The target is the Gp6-like head-tail connector protein from Brevibacterium.

Target sequence: MADWQSKPTGAEIATLMNRADDAEAVTLASAYVDVIWEMAKEYTRGEGFSIDGLQAKPSVVSAVKLAVIRVAANPTQVKRFQVGEYSETPTVFEGFTLAELAVLNAYRKRAL

Starting antibody Fv, with VH and VL each numbered sequentially: VH: QVQLQESGPGLVKPSQTLSLTCSFSGFSLSTSRLALGWIRQPSGKGLEWLAYILYDDDKNYNPSLKSRLTISKDTSKNQVSLKITSVTAADTAVYFCARVPQNYFDYWGQGTLVTVSS VL: DIQMTQSTSSLSASVGDRVTITCRASQRIDNYLAWYQQKPGKAVKLLIYYASSLQSGVPSRFSGSGSGTDYTLTISSLQQEDFATYFCQQSEDLSATFGQGTKLEIK

Folding the sequences together gives this model.
């Protein structure tokens, strides 16, 4: 209990990006948090996460925040604004960086 | 435009230290939050990763070579260096540096040949 | 240590062929897999990252697929400039491990 942290909110991410007043940024960040949180949990095979999966160790939460900020800062959907073909499809998450993996690997179960 | 260029001694005698430098342009490690890595290829053989260094100076080395490798960076000069101690003929290879934006090598230099010979 | 195996060291094909190159990991690598093209005298070129994402500037005839331990690079219609050596590389364990390479030769 003392060192568990809850899954980040889109508002928390938007605040870290200095975009707290941007409702679209908050919504987009929320969607990325949901995806990236589950991918981190799958990568560690649940290690570093609470039994109910709603909390994680501080370093794991930080790694998720970094990944969400990275993806939210550089979405790829903007190139689809042409001749009425706008799409709000979120950028597909394409894996963690070496820095993020270093944190997650500290918790990861191996040898199943 | 992203560019990387390796420089090295060309010829090194056995037991000496091999020093390599990667000069890069078109990005900054610190502002891009990237890594730079070194890979080598002996003639007619596959690619072997040696080390990478992250923007925050975190480092990782190929475990089989770790005792002989030192990677460092000079952010103000846009350079990353690799030293390999106690070289032998097995260290003869083309040495590449490459940029690591995430967990893959997106841009590579042309490589520099280093020959270890008496 | 994760070992990467490209079981075919050399493959002959003709312009216009559909070509498939395979790569196997000794354990699950969770899509942390990239494909590279190497031609003599040229810089190594990234084609595919995260198993299936196409690098910017790479022709759409290149595609990547697979999961777990088994991954595939496909060239849908081989062009003259595609004759090269192809390497896979994993990064799941903070190391970079390359396959031995597959040389694609003109028939």

All structures and outcomes here come from comparing computed predictions, and none was measured.

Problem 1. In the starting design, our first template, VH Q102 hydrogen-bonds to the target backbone at E94, G95 and L98 and lies against F96 and T97. VL L94 touches target L101 and A102. Do VH Q102E and VL L94I render the binder less effective at binding in the prediction?

Solution. Yes, far less effective, and the template stays. The variant cannot be placed reliably. Glutamate lacks glutamine's side-chain hydrogen-bond donor and isoleucine branches earlier than leucine, so either may contribute.

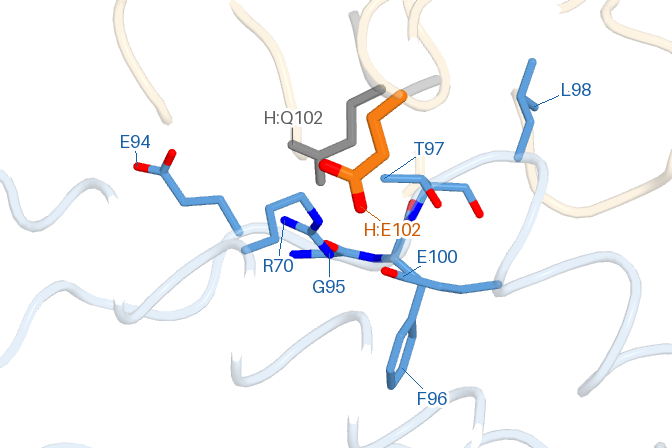
VH Q102E overlaid on the template's pose near target E94 to L98, with the old side chain gray, the new one orange and target residues blue. Each close-up shows one of several predicted models, with close polar atoms joined by dashes; the text goes by what most predictions agree on, which may be fewer bonds.

Problem 2. VH N103 hydrogen-bonds to the target's F96 backbone and touches L98, while VL S91 grazes target L101. State how VH N103W and VL S91I alter the predicted interaction.

Solution. It is enhanced, and both mutations enter the template. Both new side chains rest on target L98. VH 103 loses its bond to target F96, but VH Q102 gains one, and VL R28 nears the like-charged target R45. Added nonpolar contact with target L98 may explain the gain, though neither mutation is tested alone.

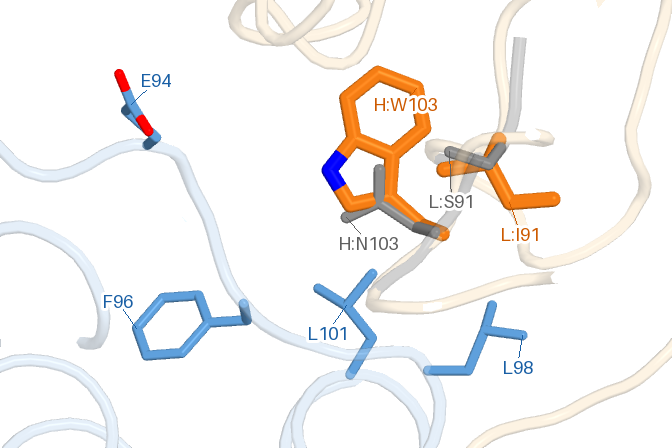
VH N103W and VL S91I beside target F96, L98 and L101.

Problem 3. VH Y52 touches target L98. VL Y32 meets target Y43, G95 and L101 and hydrogen-bonds to the F96 backbone. Is the variant with VH Y52P and VL Y32G predicted to bind more strongly?

Solution. No, it appears to bind far more weakly, with no dependable placement. Losing two aromatic rings probably leaves gaps, and proline and glycine may also disturb the loops.

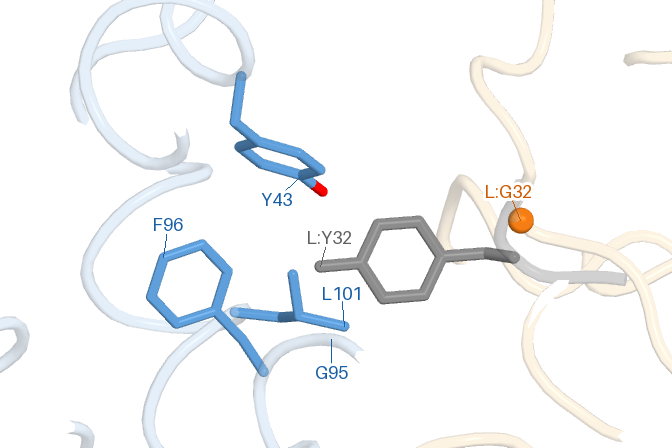
VL Y32G overlaid on the template's pose near target Y43, G95, F96 and L101.

Problem 4. VL Y32 hydrogen-bonds to the target's F96 backbone, and VL S53 to target E94. Are VL Y32F and S53Y expected to make binding less effective?

Solution. Yes, much less effective, and the template stands. The new contacts are uncertain, but phenylalanine lacks the hydroxyl and tyrosine is much bulkier than serine, so both bonds may be lost.

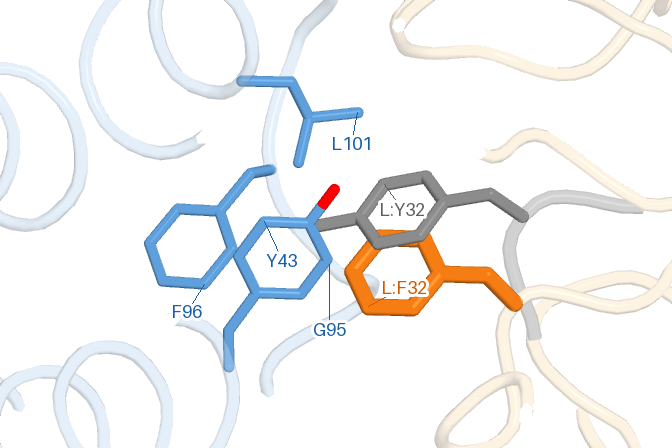
VL Y32F beside target Y43, G95, F96 and L101.

Problem 5. The framework residue VL Y49 hydrogen-bonds to target E94, and VL Y50 in CDR-L2 lies against target E94 and G95. State how VL Y49L and Y50W alter the modelled interaction.

Solution. It is greatly diminished, and no trustworthy arrangement emerges. Leucine's side chain cannot hydrogen-bond, and tryptophan may crowd the target loop.

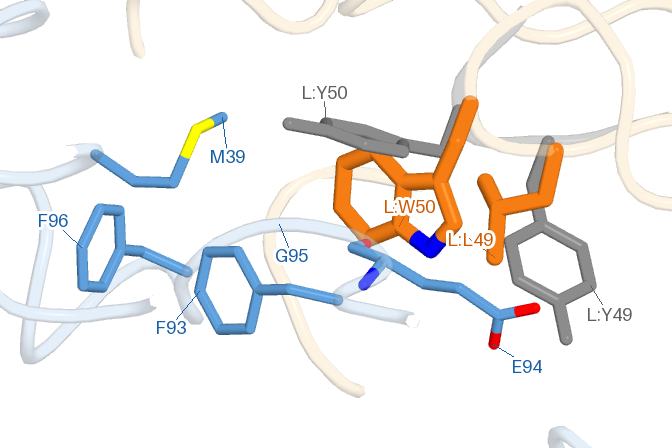
VL Y49L and Y50W overlaid on the template's pose near target F93, E94 and G95.

Problem 6. VL Y49 bonds to target E94, while VL L94 in CDR-L3 rests on the target helix at L101, A102 and N105. Is the variant with VL Y49K and L94E predicted to bind more strongly?

Solution. No, it appears to bind much more weakly, and its position is unresolved. Lysine could in principle pair with target E94, but losing the ring or setting a charge against a largely nonpolar patch may cost more.

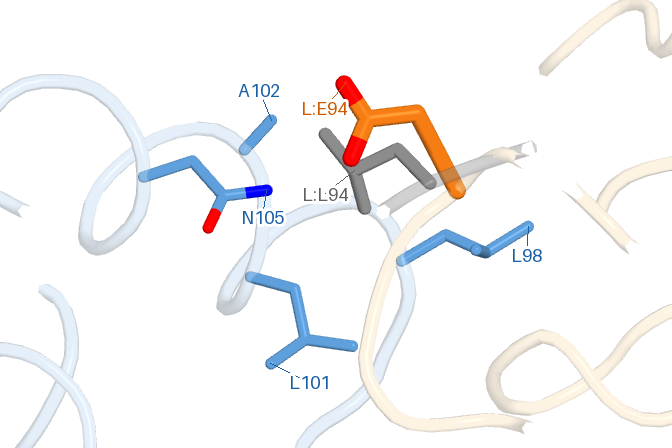
VL L94E overlaid on the template's pose near target L101, A102 and N105.

Problem 7. VH A35 only brushes target L98, VL Y49 bonds to target E94, and VL L94 meets the target helix. Do VH A35R, VL Y49E and VL L94M make predicted binding less effective?

Solution. Yes, far less effective. With no reliable complex, the cause is conjecture: arginine may not fit in alanine's space, and the new glutamate may repel target E94.

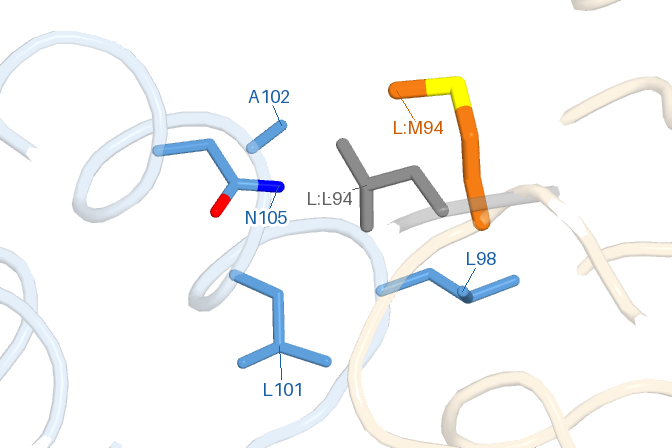
VL L94M overlaid on the template's pose near target L101, A102 and N105.

Problem 8. VH L54 in CDR-H2 touches target L98 and A99, and VL Y50 covers target E94 and G95. State how VH L54V and VL Y50M alter the computed interaction.

Solution. It is sharply diminished, leaving the binder's placement in doubt. Valine may fall short of the helix, and flexible methionine may be a poor substitute for a flat ring against the loop.

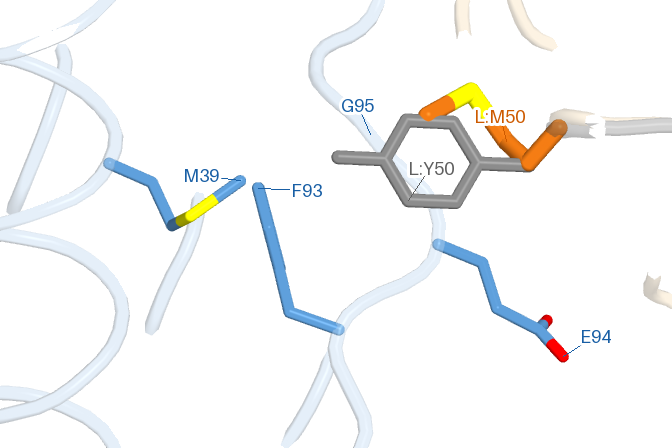
VL Y50M overlaid on the template's pose near target F93, E94 and G95.

Problem 9. VL Y32 bonds to the target's F96 backbone, VL D93 grazes target N105, and VL L94 touches target L101, A102 and N105. Is the variant with VL Y32N, D93Y and L94V predicted to bind more strongly?

Solution. No, it appears to bind far more weakly, and its contacts cannot be assigned. Shortening two contacting side chains plausibly loosens the fit, though the added tyrosine could also interfere.

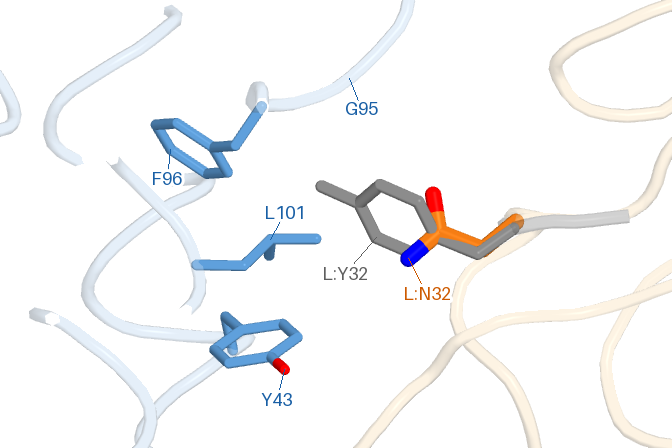
VL Y32N overlaid on the template's pose near target Y43, G95, F96 and L101.

Problem 10. VL Y49 and S53 both hydrogen-bond to target E94. VL E92 forms a salt bridge with target R108 and bonds through its backbone to target Y43. Are VL Y49N, S53K and E92F expected to make binding less effective?

Solution. Yes, much less effective, with no credible docking. Replacing both hydrogen-bond partners of target E94 is a plausible cause. The salt bridge also goes, but its share is unknown.

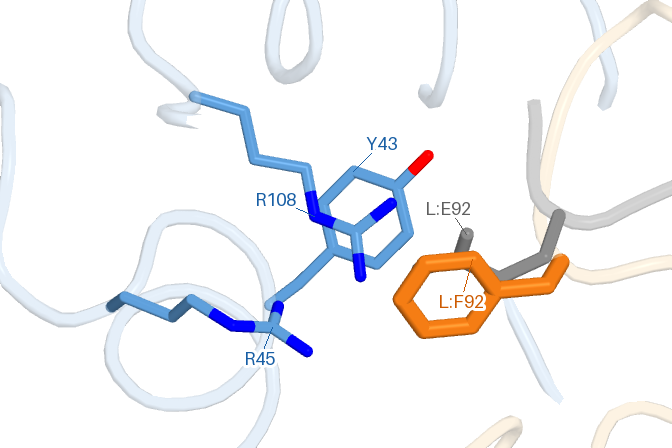
VL E92F overlaid on the template's pose near target Y43, R45 and R108.

Problem 11. VH Q102 bonds to the target backbone at E94, G95, F96 and L98. VL D30 pairs with target R108, and VL S53 bonds to target E94. State how VH Q102E, VL D30E and VL S53R alter the predicted interaction.

Solution. It is greatly diminished, and the template is kept. Arginine may be too long for serine's place, but the complex is too uncertain to single out any mutation.

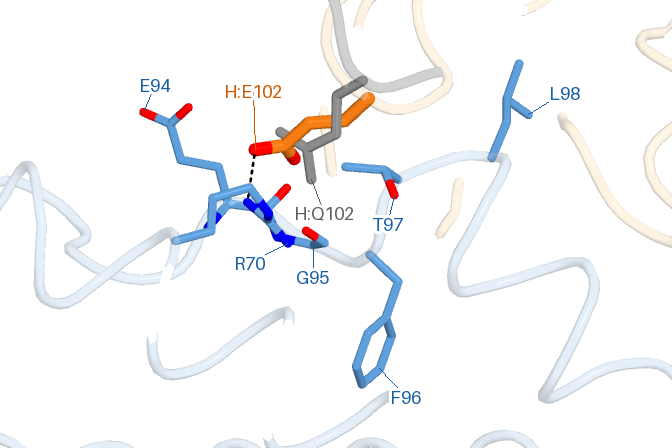
VH Q102E beside target R70 and E94 to L98.

Problem 12. VL Y32 bonds to the target's F96 backbone, and both it and VL L94 touch target L101. Is the variant with VL Y32F and L94H predicted to bind more strongly?

Solution. No, it appears to bind much more weakly and finds no dependable position. This trial shares the loss of the tyrosine hydroxyl with trial 4, suggesting that it matters, although polar histidine may also suit the helix poorly.

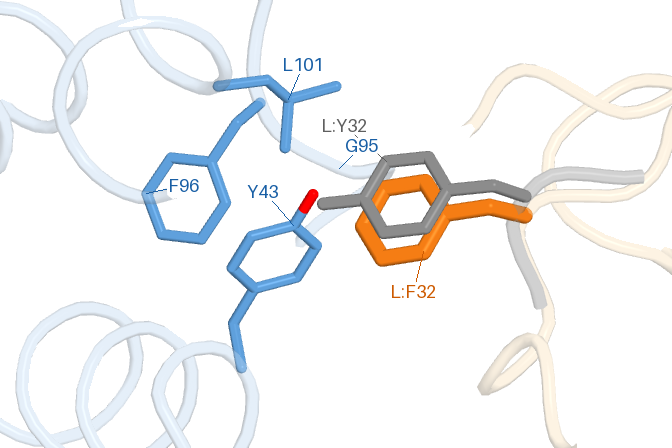
VL Y32F overlaid on the template's pose near target Y43, G95, F96 and L101.

Problem 13. VH A35 in CDR-H1 lies just within reach of target L98, and VL S53 bonds to target E94. Do VH A35L and VL S53N make modelled binding less effective?

Solution. Yes, far less effective, and the bound geometry is unclear. Both mutations enlarge small residues, so space may be tight at one or both sites.

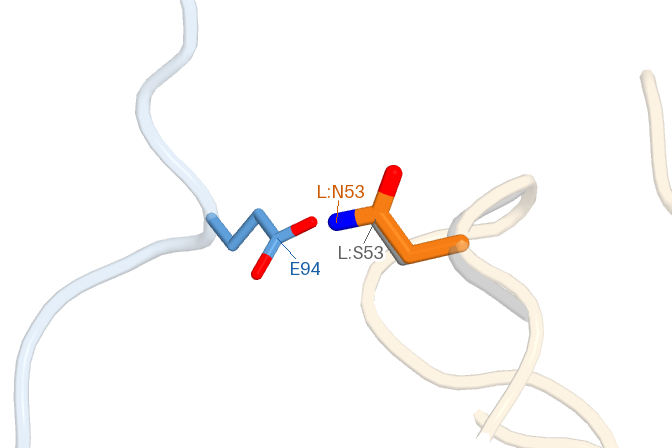
VL S53N overlaid on the template's pose near target E94.

Problem 14. VH T31 and L34 make no consistent contact with the target, while VH W103 in CDR-H3 rests on target L98. State how VH T31S, L34M and W103T alter the predicted interaction.

Solution. It is enhanced, and all three join the template. VH S31 and M34 still make no lasting contact, and VH T103 only skims target F96, T97, L98 and L101. These contacts do not explain the gain, though the loops might settle more favorably.

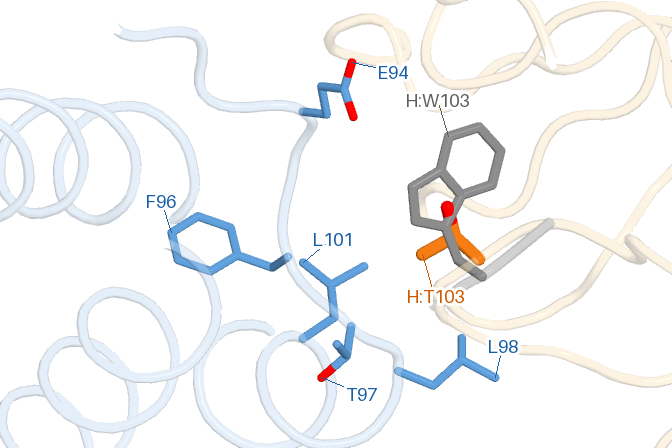
VH W103T beside target F96, T97, L98 and L101.

Problem 15. VH N60 in CDR-H2 has no regular target partner, and VL I91 touches target L98. Is the variant with VH N60F and VL I91S predicted to bind more strongly?

Solution. Yes, it appears to bind more strongly and becomes the template. VH F60 reaches target A102, VH T103 settles against target L98, and the restored VL S91 grazes target L101. Meanwhile, VH Q102 lets go of target F96, VL E92 stops leaning on target Y43, and VL D30 nears the like-charged target E42. Wider coverage of the helix may outweigh these costs, but the two mutations cannot be credited separately.

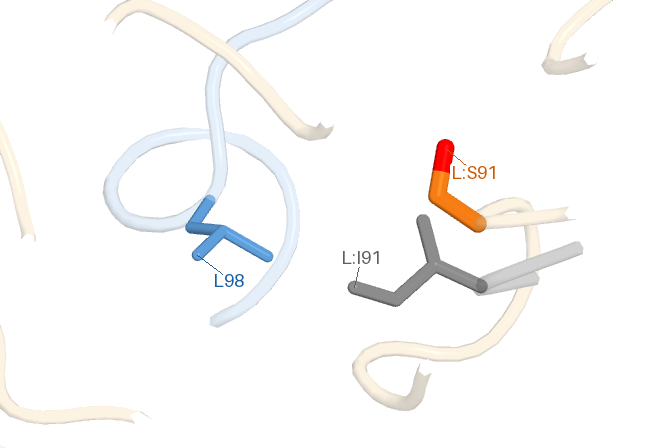
VL I91S beside target L98.

Problem 16. VH Y52 touches target L98. VL E92 pairs with target R108 and bonds through its backbone to target Y43. Are VH Y52F and VL E92R expected to make binding less effective?

Solution. Yes, less effective, so the template stays. VH F52 still touches target L98. VL R92 lies against target Y43 and R108, and its backbone now bonds to target N105. Trading a salt bridge for adjacent positive charges is the likely cost, though the lost hydroxyl may contribute.

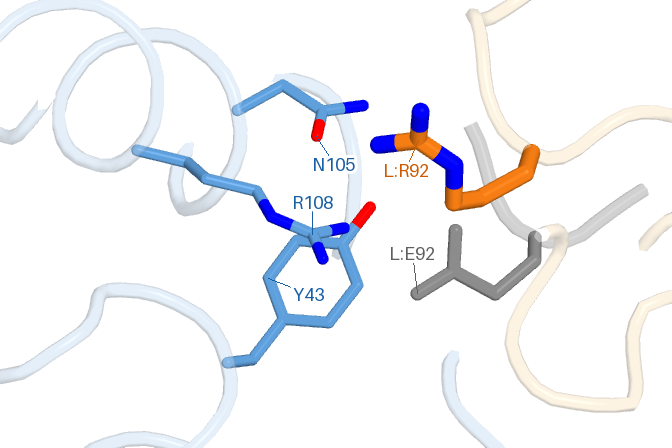
VL E92R beside target Y43, N105 and R108.

Problem 17. VL Y50 covers target E94 and G95, and VL D93 lightly brushes target Y43. State how VL Y50P and D93E alter the computed interaction.

Solution. It is greatly diminished, with no reliable bound arrangement. Proline removes the ring and may distort CDR-L2, which seems a likelier cause than lengthening a peripheral acid.

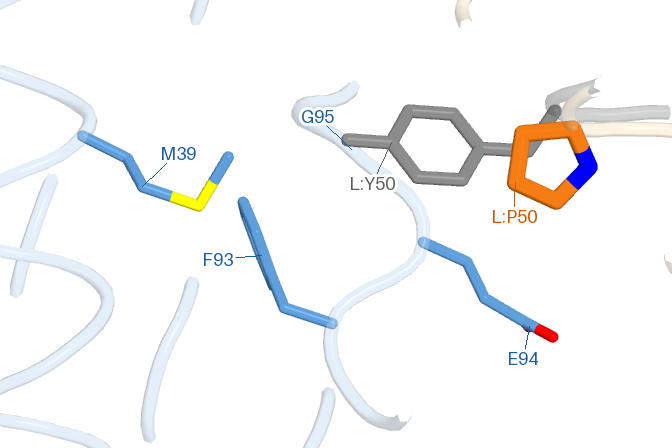
VL Y50P overlaid on the template's pose near target F93, E94 and G95.

Problem 18. VH Y55 touches target A99. VH Q102 bonds to the target backbone at E94, G95 and L98, and VL E92 pairs with target R108. Is the variant with VH Y55W, VH Q102E and VL E92F predicted to bind more strongly?

Solution. No, it appears comparable, and the template is retained. VH W55 scarcely reaches target A99. VH E102 trades the bonds to target E94 and G95 for a salt bridge with R70, keeping its T97 and L98 contacts. VL F92 loses the salt bridge but lies against target Y43 and R108 and keeps the backbone bond to Y43. Gains and losses may cancel, so VH Q102E and VL E92F need not have caused the drops in earlier trials, although the template was different then.

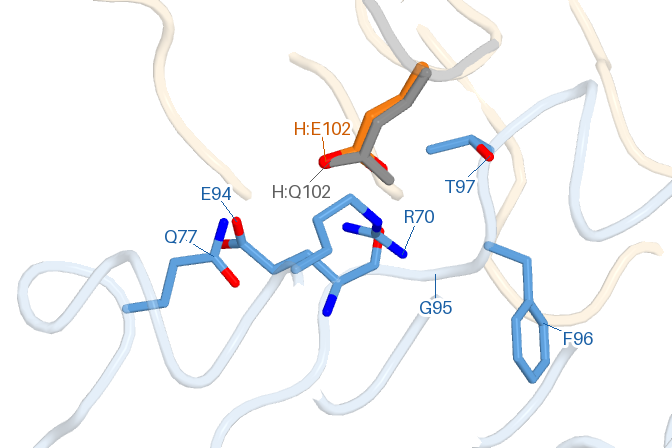
VH Q102E beside target R70, E94, G95 and T97.

The best design is the template from trial 15, predicted to bind far better than the start. It carries VH T31S, L34M, N60F and N103T, with VL back at its starting sequence.

Final design: VH: QVQLQESGPGLVKPSQTLSLTCSFSGFSLSSSRMALGWIRQPSGKGLEWLAYILYDDDKFYNPSLKSRLTISKDTSKNQVSLKITSVTAADTAVYFCARVPQTYFDYWGQGTLVTVSS VL: DIQMTQSTSSLSASVGDRVTITCRASQRIDNYLAWYQQKPGKAVKLLIYYASSLQSGVPSRFSGSGSGTDYTLTISSLQQEDFATYFCQQSEDLSATFGQGTKLEIK

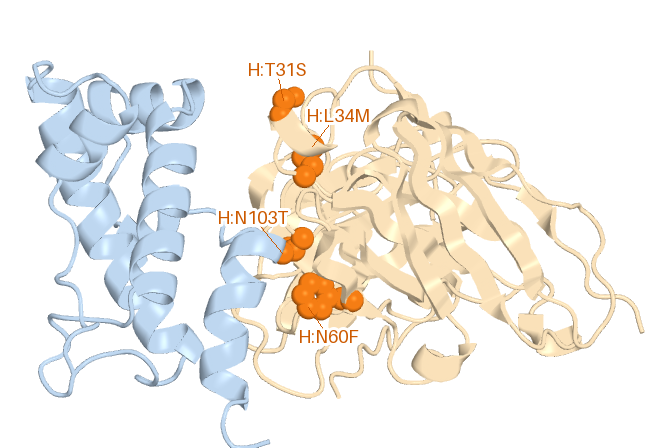
The whole final complex, with the target pale blue, the binder pale orange and side chains that differ from the start as orange spheres.

The predictions favor a binder that covers the target helix at L98, A99, L101 and A102 with nonpolar surface. VH Y52, L54, V100 and T103 gather around target L98, while VH Y55, VH F60 and VL L94 extend the coverage. Bulk is not needed everywhere, since the best design has threonine at VH 103 and serine at VL 91.

Along the target loop from E94 to F96, they favor flat rings and hydrogen-bonding groups: tyrosines at VL 32, 49 and 50, a small hydroxyl at VL 53, and glutamine at VH 102. Near target R108, they favor glutamate at VL 92 over arginine. Glutamate at VH 102 and phenylalanine at VL 92 are tolerated in one combination.

The predictions argue against replacing those VL tyrosines or VL L94, and against enlarging VH A35 or VL S53. Because every trial combines mutations, these are patterns across variants, and no single position is tested in isolation.